The target was a lipoyl-binding domain-containing protein from Actinomycetes, possibly a single domain of it: MVEVLFPMMTGDPQDQGVLTLWLVPDGDAVRPYQVLAEVTIDKFDAEINAPAAGVLTWHVQEGDEVAQGAVIATIA

The starting binder was an antibody Fv: VH: QVQLVESGGGVVQPGRSLRLSCAASGFTFSSYYMHWVRQAPGKGLEWVAVIDDDGSLTYYTDSVKGRFTISRDNSKNTLYLQMNTLRAEDTAVYYCAREGYDDDSGYPYGMDVWGKGTTVTVSS VL: DIQMTQSPSSLSASVGDRVTITCRASQSVGSFLNWYQQKPGKAPKLLIYAASSLQSGVPSRFSGSGSGTDFTLTISSLQPEDFATYYCQQDYQIPLTFGGGTKVEIK

The two are predicted to dock like this:
């Protein structure tokens, strides 16, 4: 089981961001490097990729505030 | 024997284009993700781009986005890097590399086969 | 982007010494950490993948350990052919990133 984390995007790890969009449905199969989601914090945006192949399970919903480094999904 | 051989490097002026090729042999090329990695003179390794097995997924380091295009022709067992609008900072040895693969896990396992490299020099 | 910081940048050691090289990621990469050896004028060679897995054909004196942000490459008994620069590299998140390298010189 592989954890997908909200990236560290700012110099303050206490800053919270938002998961803005899931590009892959909960429960779908993913491939390495496939873009899973878009996130934002302050005015920074990022795309989140799958680190490995497997079945994606969402741990957060679109619009949720998420701490940097927190688990947003798992792949198994 | 598993082998990757790059070609197409040279000396060019800034703003010009080059196309690098990487000929693969000794393995089923169409089953592997492929990378380009570069190394500026006297510097460390920098990842440039990745392409998946059928060419449907490509990703790039920020400094080359919009200028470089990774592609592959599986019928010719060849990986390409089209480099447009070259800059002095693109001067490097360019390596093609095969992504390692564990059948059991499906994890990418680093770059397990590398070519010898081809040199790109961008100078006025 | 995930920055990989290697330490030391260079070292000198004698044949037979135990050599330890460290790599720190700016955020967790789990076990998605690889180690490469590069000799002068040659392409890099994969030594360790998935933090601790030894690549086929690599001598058992090489080992990797760690997870998350802190990783170590160990050469248990340095040999003359181990004169090289060593790189860590994460493949957790795009863009893939390498450490700055550690040059190992034989006394």
């Amino acid at each position: 089981m592989v954890e997908v984390l909200f990236p560290m995007m700012t110099g303050d790890p206490q800053d919270q961001g938002v998961l803005t969009l899931w590009l892959v449905p909960d429960g779908d199969a993913v491939r390495p490097y496939q873009v899973l989601a878009e996130v934002t914090i302050d005015k920074f945006d990022a795309e989140i990729n799958a680190p490995a192949a497997g079945v994606l399970t969402w741990h957060v919903q679109e619009g949720d505030e998420v701490a940097q480094g927190a688990v947003i999904a798992t792949i198994a | 024997q598993v082998q990757l051989v790059e070609s197409g490097g040279g000396v060019v002026q800034p703003g010009r284009s080059l196309r690098l090729s990487c000929a693969a042999s000794g393995f089923t090329f169409s089953s592997y993700y492929m990378h380009w990695v570069r190394q500026a003179p006297g510097k460390g390794l920098e990842w440039v781009a990745v392409i998946d097995d059928d060419g449907s997924l490509t990703y790039y380091t920020d400094s080359v986005k919009g200028r470089f295009t990774i592609s592959r022709d599986n019928s010719k067992n060849t990986l390409y890097l089209q480099m447009n609008t070259l800059r002095a900072e693109d001067t490097a040895v360019y390596y093609c590399a095969r992504e390692g693969y564990d059948d059991d896990s499906g994890y990418p396992y680093g770059m397990d086969v590398w070519g010898k490299g081809t040199t790109v020099t961008v100078s006025s | 982007d995930i920055q990989m910081t290697q330490s030391p940048s260079s070292l000198s050691a004698s044949v037979g010494d135990r050599v330890t090289i460290t790599c720190r990621a700016s955020q967790s990469v789990g076990s998605f950490l690889n180690w490469y050896q590069q000799k002068p004028g040659k392409a890099p060679k994969l030594l360790i993948y998935a933090a601790s897995s030894l690549q086929s054909g690599v001598p058992s004196r090489f080992s990797g350990s760690g997870s998350g942000t802190d990783f170590t490459l160990t050469i248990s008994s340095l040999q003359p052919e181990d004169f090289a620069t060593y790189y860590c590299q994460q493949d957790y998140q795009i863009p893939l990133t390498f450490g700055g390298g550690t040059k190992v010189e034989i006394k």

The site combined the target's strand residues Val2 to Leu5 and Glu47 to Asn49 with loop residues including Pro7, Met8, Arg31 to Val35 and Pro51 to Ala53. The heavy chain gathered around Arg31, Pro32 and Tyr33, while the light chain reached the strands and Met8.

Binder residues carry the prefix H: (heavy) or L: (light), target residues carry none, and numbering is sequential along each chain. All structures and effects on binding described here were computed, not measured. Each trial was compared with the baseline, the best design up to that point.

## Trial 1: H:Tyr59→Met

H:Tyr59→Met, in CDR-H2, improved predicted binding and entered the baseline. The tyrosine had packed against Tyr33 and Val35 and hydrogen-bonded to their backbone. Methionine only grazed them, while nearby H:Leu57 gained contact with Tyr33. Better packing by this neighbour may have outweighed the lost hydrogen bonds.

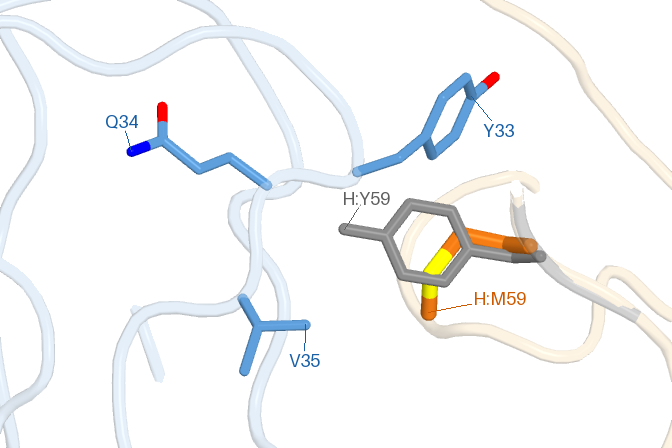
H:Tyr59→Met beside Tyr33, Gln34 and Val35, with the old side chain gray, the new one orange and target residues blue. Each close-up shows one of several predicted models, with close polar atoms joined by dashes; the text follows the consensus of the predictions, so the two can differ.

## Trial 2: H:Leu57→Met

With H:Leu57→Met in CDR-H2, predicted binding was essentially unchanged, and leucine stayed. Methionine kept the contact with Tyr33 but lost Gln34, and L:Leu96 replaced H:His35 against Tyr33. These small exchanges apparently balanced out.

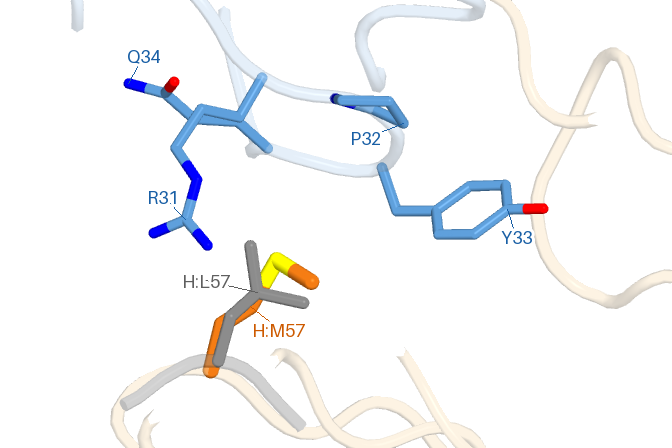
H:Leu57→Met with the target loop from Arg31 to Gln34.

## Trial 3: H:Val50→Ile

The CDR-H2 mutation H:Val50→Ile ranked far lower and was discarded. Valine had rested against Tyr33, but the variant could not be placed on the target reliably, so its contacts were unknown. There may have been no room for the larger branched side chain.

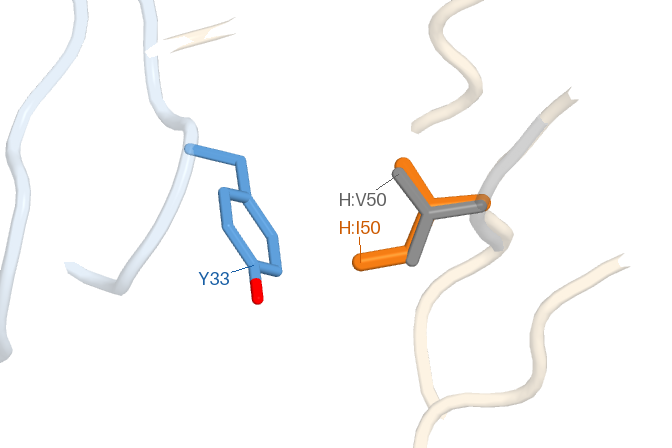
H:Val50→Ile near Tyr33, with the variant overlaid on the earlier design's pose.

## Trial 4: H:Gly106→Tyr

H:Gly106→Tyr, in CDR-H3, ranked about level with the baseline and was not kept. The main-chain hydrogen bond to Ala53 survived, and the new ring lay against Ala53 and Ala76. The position evidently had room for bulk, but the added contact brought no clear benefit.

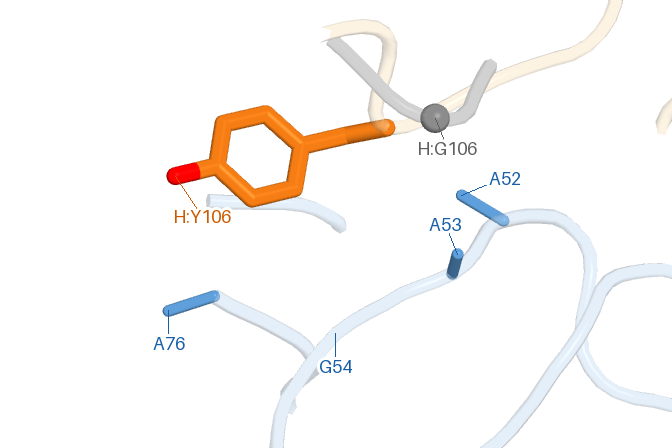
H:Gly106→Tyr with Ala52, Ala53, Gly54 and Ala76.

## Trial 5: H:Pro108→Leu and L:Asp91→Asn

Together, H:Pro108→Leu in CDR-H3 and L:Asp91→Asn in CDR-L3 made predicted binding stronger, and both were carried forward. Proline had only skimmed Pro32, Tyr33 and Pro51, whereas leucine packed against Pro32 and Tyr33. H:Tyr33 also gained a hydrogen bond to the backbone of Pro32, and L:Leu96 met the target's Tyr33.

L:Asn91, like the aspartate before it, made only marginal contact with Tyr33 and Pro51. Both a better hydrophobic fit and the removal of a charge near the interface were plausible causes, and the trial could not separate them.

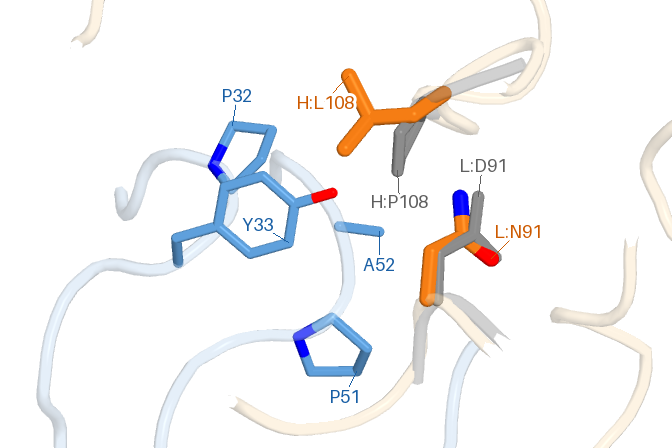
H:Pro108→Leu and L:Asp91→Asn with Pro32, Tyr33, Pro51 and Ala52.

## Trial 6: H:Tyr107→Lys

H:Tyr107→Lys, in CDR-H3, made little difference to predicted binding, and the baseline stood. The ring had leaned on Val2, which lysine scarcely reached, suggesting that this contact contributed little.

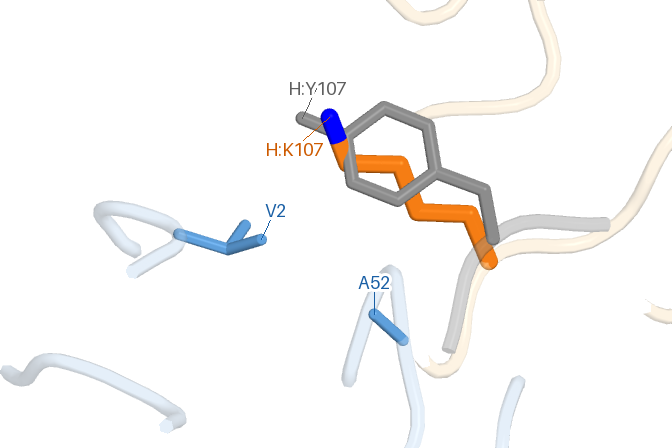
H:Tyr107→Lys beside Val2 and Ala52.

## Trial 7: L:Ser28→Leu and L:Tyr92→Leu

Pairing L:Ser28→Leu in CDR-L1 with L:Tyr92→Leu in CDR-L3 sharply reduced predicted binding, and neither was retained. L:Tyr92 had hydrogen-bonded to the backbone of Glu3 and Leu5 and, through its own backbone, to Asn49. Leucine preserved only the packing on Pro51. Contacts of H:Met59 with Val35 and L:Phe32 with Ala52 also disappeared.

L:Leu28 traded serine's faint contact with Leu5 for packing on Met8, and H:Asp54 gained a salt bridge to Arg31, but these did not compensate. Losing the tyrosine's hold on the strand was the likeliest cause, although neither mutation was tested alone.

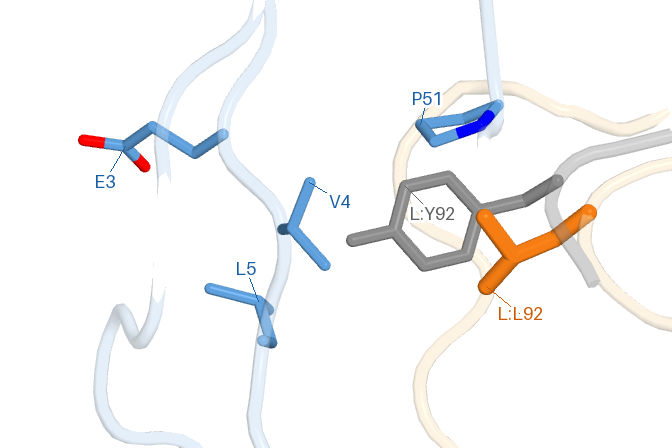
L:Tyr92→Leu with Glu3, Val4, Leu5 and Pro51.

## Trial 8: H:Gly100→Asn

H:Gly100→Asn, in CDR-H3, ranked higher and joined the baseline. Neither residue made lasting contact with the target, but adjacent H:Tyr101 now packed against Pro32. The effect was probably indirect: asparagine allows fewer backbone conformations than glycine and may have steadied the loop.

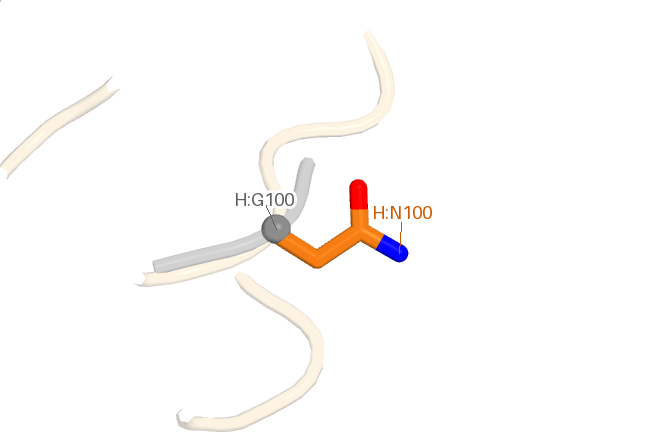
H:Gly100→Asn, with no target residue near enough to be shown.

## Trial 9: H:Leu57→Val

After H:Leu57→Val, predicted binding was about the same, so leucine again remained. The shorter side chain lost Gln34 and only brushed Tyr33. The H:Tyr33 hydrogen bond to Pro32 and the packing of H:Glu99 on Tyr33 also went. The contacts did not explain why these losses cost so little.

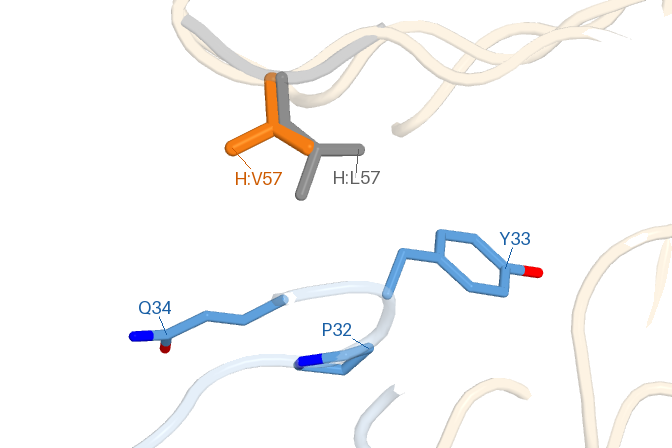
H:Leu57→Val beside Pro32, Tyr33 and Gln34.

## Trial 10: L:Gln27→Lys

L:Gln27→Lys, in CDR-L1, gave much weaker predicted binding and was dropped. Glutamine had lain against Pro7 and Met8 and hydrogen-bonded to the Met8 backbone, while lysine retained only the Met8 packing. A neutral amide, able both to donate and to accept hydrogen bonds, seemed to suit this backbone better than a charged amine.

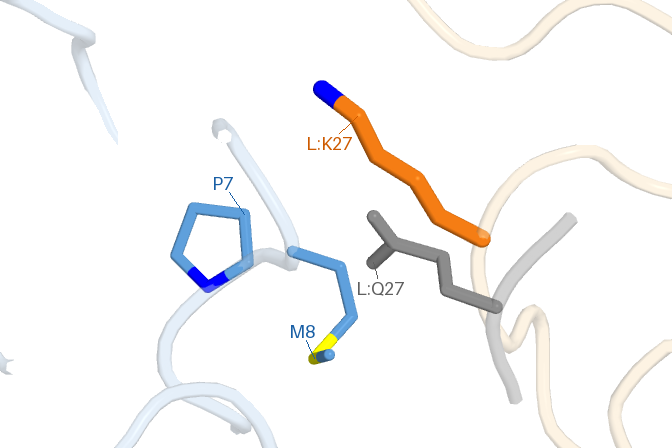
L:Gln27→Lys with Pro7 and Met8.

## Trial 11: H:Tyr33→Glu and H:Glu99→Tyr

The exchange of H:Tyr33→Glu in CDR-H1 and H:Glu99→Tyr in CDR-H3 ranked far lower and was set aside. H:Glu99 had packed on the target's Tyr33 and hydrogen-bonded to it, but its replacement hardly touched that ring. H:Glu33 took over the hydrogen bond while giving up the packing and backbone bond at Pro32.

Farther away, H:Tyr107 lost Ala52, and L:Gln93 and L:Ile94 lost their hydrogen bonds to Asn49. The same chemical groups in swapped positions apparently disturbed the fit of both chains.

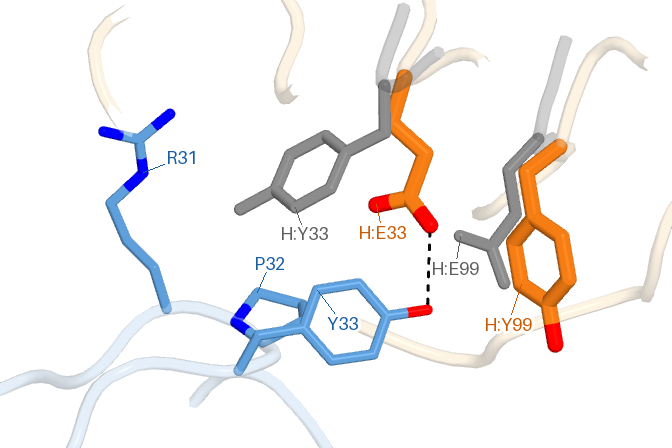
H:Tyr33→Glu and H:Glu99→Tyr with the target's Arg31, Pro32 and Tyr33.

## Trial 12: H:Asp54→Leu and H:Tyr107→Ala

Combining H:Asp54→Leu in CDR-H2 with H:Tyr107→Ala left predicted binding roughly unchanged, and the baseline held. H:Leu54 stayed at the fringe of Arg31, as aspartate had. Alanine gave up the packing on Val2 and Ala52, while H:Tyr33 gained contact with Arg31. Neither original side chain appeared essential, though opposing effects could have cancelled.

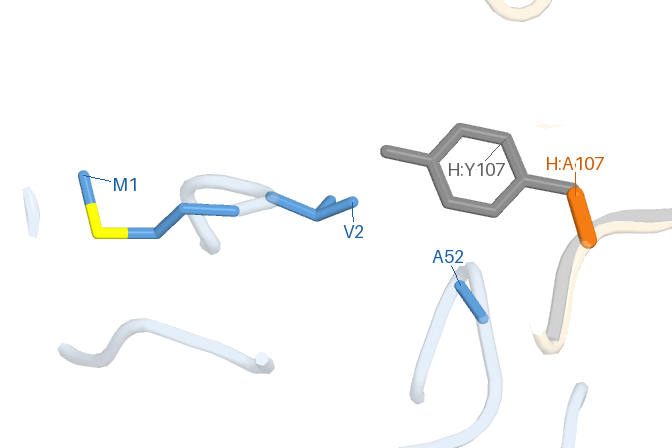
H:Tyr107→Ala with Met1, Val2 and Ala52.

## Trial 13: H:Leu108→Phe and L:Asn91→Asp

With H:Leu108→Phe and the reversion L:Asn91→Asp, predicted binding was greatly reduced, and both were rejected. Phenylalanine kept leucine's contact with Pro32 but lost Tyr33, and H:Tyr33 no longer bonded to the Pro32 backbone. L:Asp91 made the same slight contacts as asparagine. An ill-fitting ring, the restored charge or both may have been responsible.

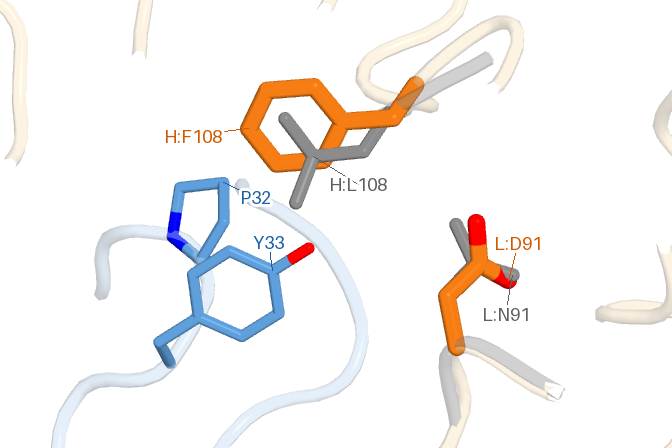
H:Leu108→Phe and L:Asn91→Asp beside Pro32 and Tyr33.

## Trial 14: H:Asp54→Glu

H:Asp54→Glu had no appreciable effect on predicted binding and was not adopted. Aspartate had only just reached Arg31, and glutamate found no consistent partner, as might be expected of a peripheral position.

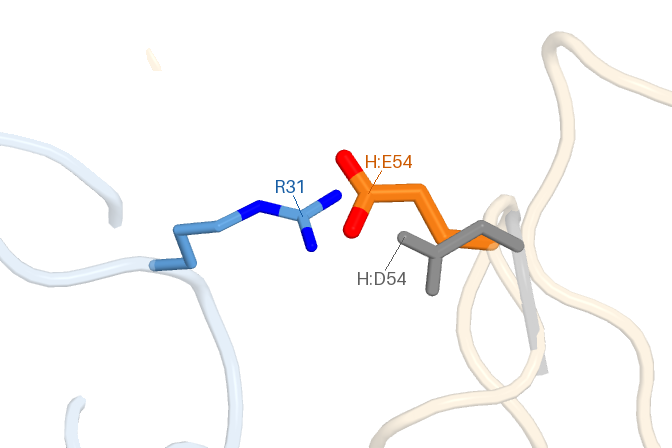
H:Asp54→Glu near Arg31.

## Trial 15: H:Tyr107→Leu

The H:Tyr107→Leu variant ranked alongside the baseline and did not replace it. Packing on Val2 and Ala52 became tenuous, L:Phe32 lost Ala52, and L:Ile94 lost its backbone hydrogen bond to Asn49. As with lysine and alanine, the ring seemed dispensable.

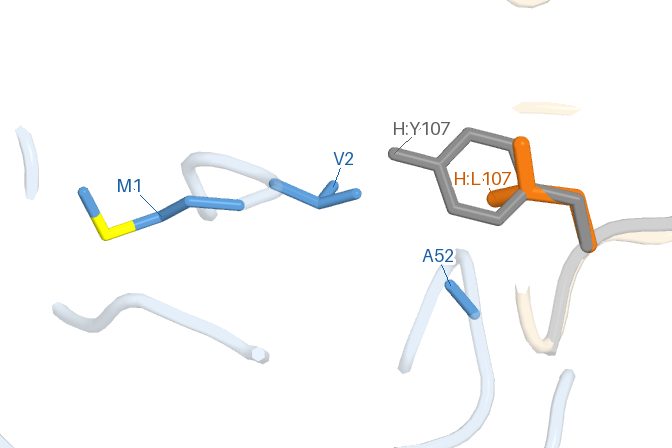
H:Tyr107→Leu with Met1, Val2 and Ala52.

## The resulting design

The best design carried H:Tyr59→Met, H:Gly100→Asn, H:Pro108→Leu and L:Asp91→Asn. It ranked far higher than the start, and its interface was predicted with confidence.

Its sequence was: VH: QVQLVESGGGVVQPGRSLRLSCAASGFTFSSYYMHWVRQAPGKGLEWVAVIDDDGSLTMYTDSVKGRFTISRDNSKNTLYLQMNTLRAEDTAVYYCARENYDDDSGYLYGMDVWGKGTTVTVSS VL: DIQMTQSPSSLSASVGDRVTITCRASQSVGSFLNWYQQKPGKAPKLLIYAASSLQSGVPSRFSGSGSGTDFTLTISSLQPEDFATYYCQQNYQIPLTFGGGTKVEIK

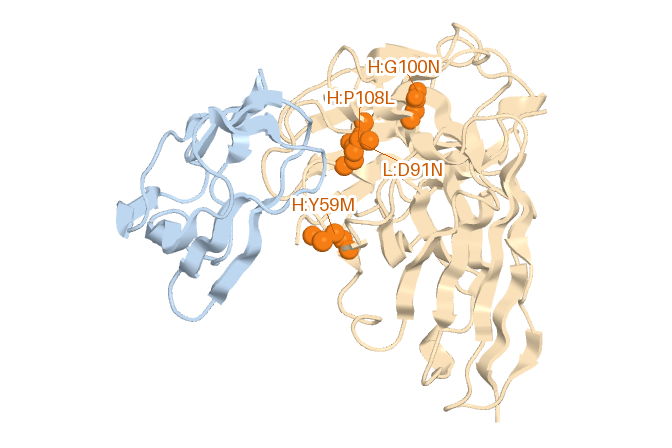
The final complex, with the target pale blue, the binder pale orange and side chains that differ from the start as orange spheres.

## What the predictions favored

Around the target's Pro32 and Tyr33, the predictions favored aliphatic side chains of fitting size at H:Val50 and H:Leu108, with hydrogen bonds from H:Tyr33 and H:Glu99. The support for H:Leu108 came only in combination with neutral L:Asn91. Acidic H:Asp52 and H:Asp53 paired with Arg31, though neither was varied. H:Met59 and H:Asn100 were preferred despite little or no direct contact, perhaps for their effects on neighbours.

On the light chain, the favored residues bonded to target backbone: L:Gln27 at Met8, and L:Tyr92 at Glu3 and Leu5. H:Asp54, H:Leu57, H:Gly106 and H:Tyr107 tolerated the replacements tried, without gain.

The changes to avoid, because they were expected to hurt binding, were isoleucine at H:50, lysine at L:27, the swap of H:33 and H:99, leucines at both L:28 and L:92, and phenylalanine at H:108 together with aspartate at L:91.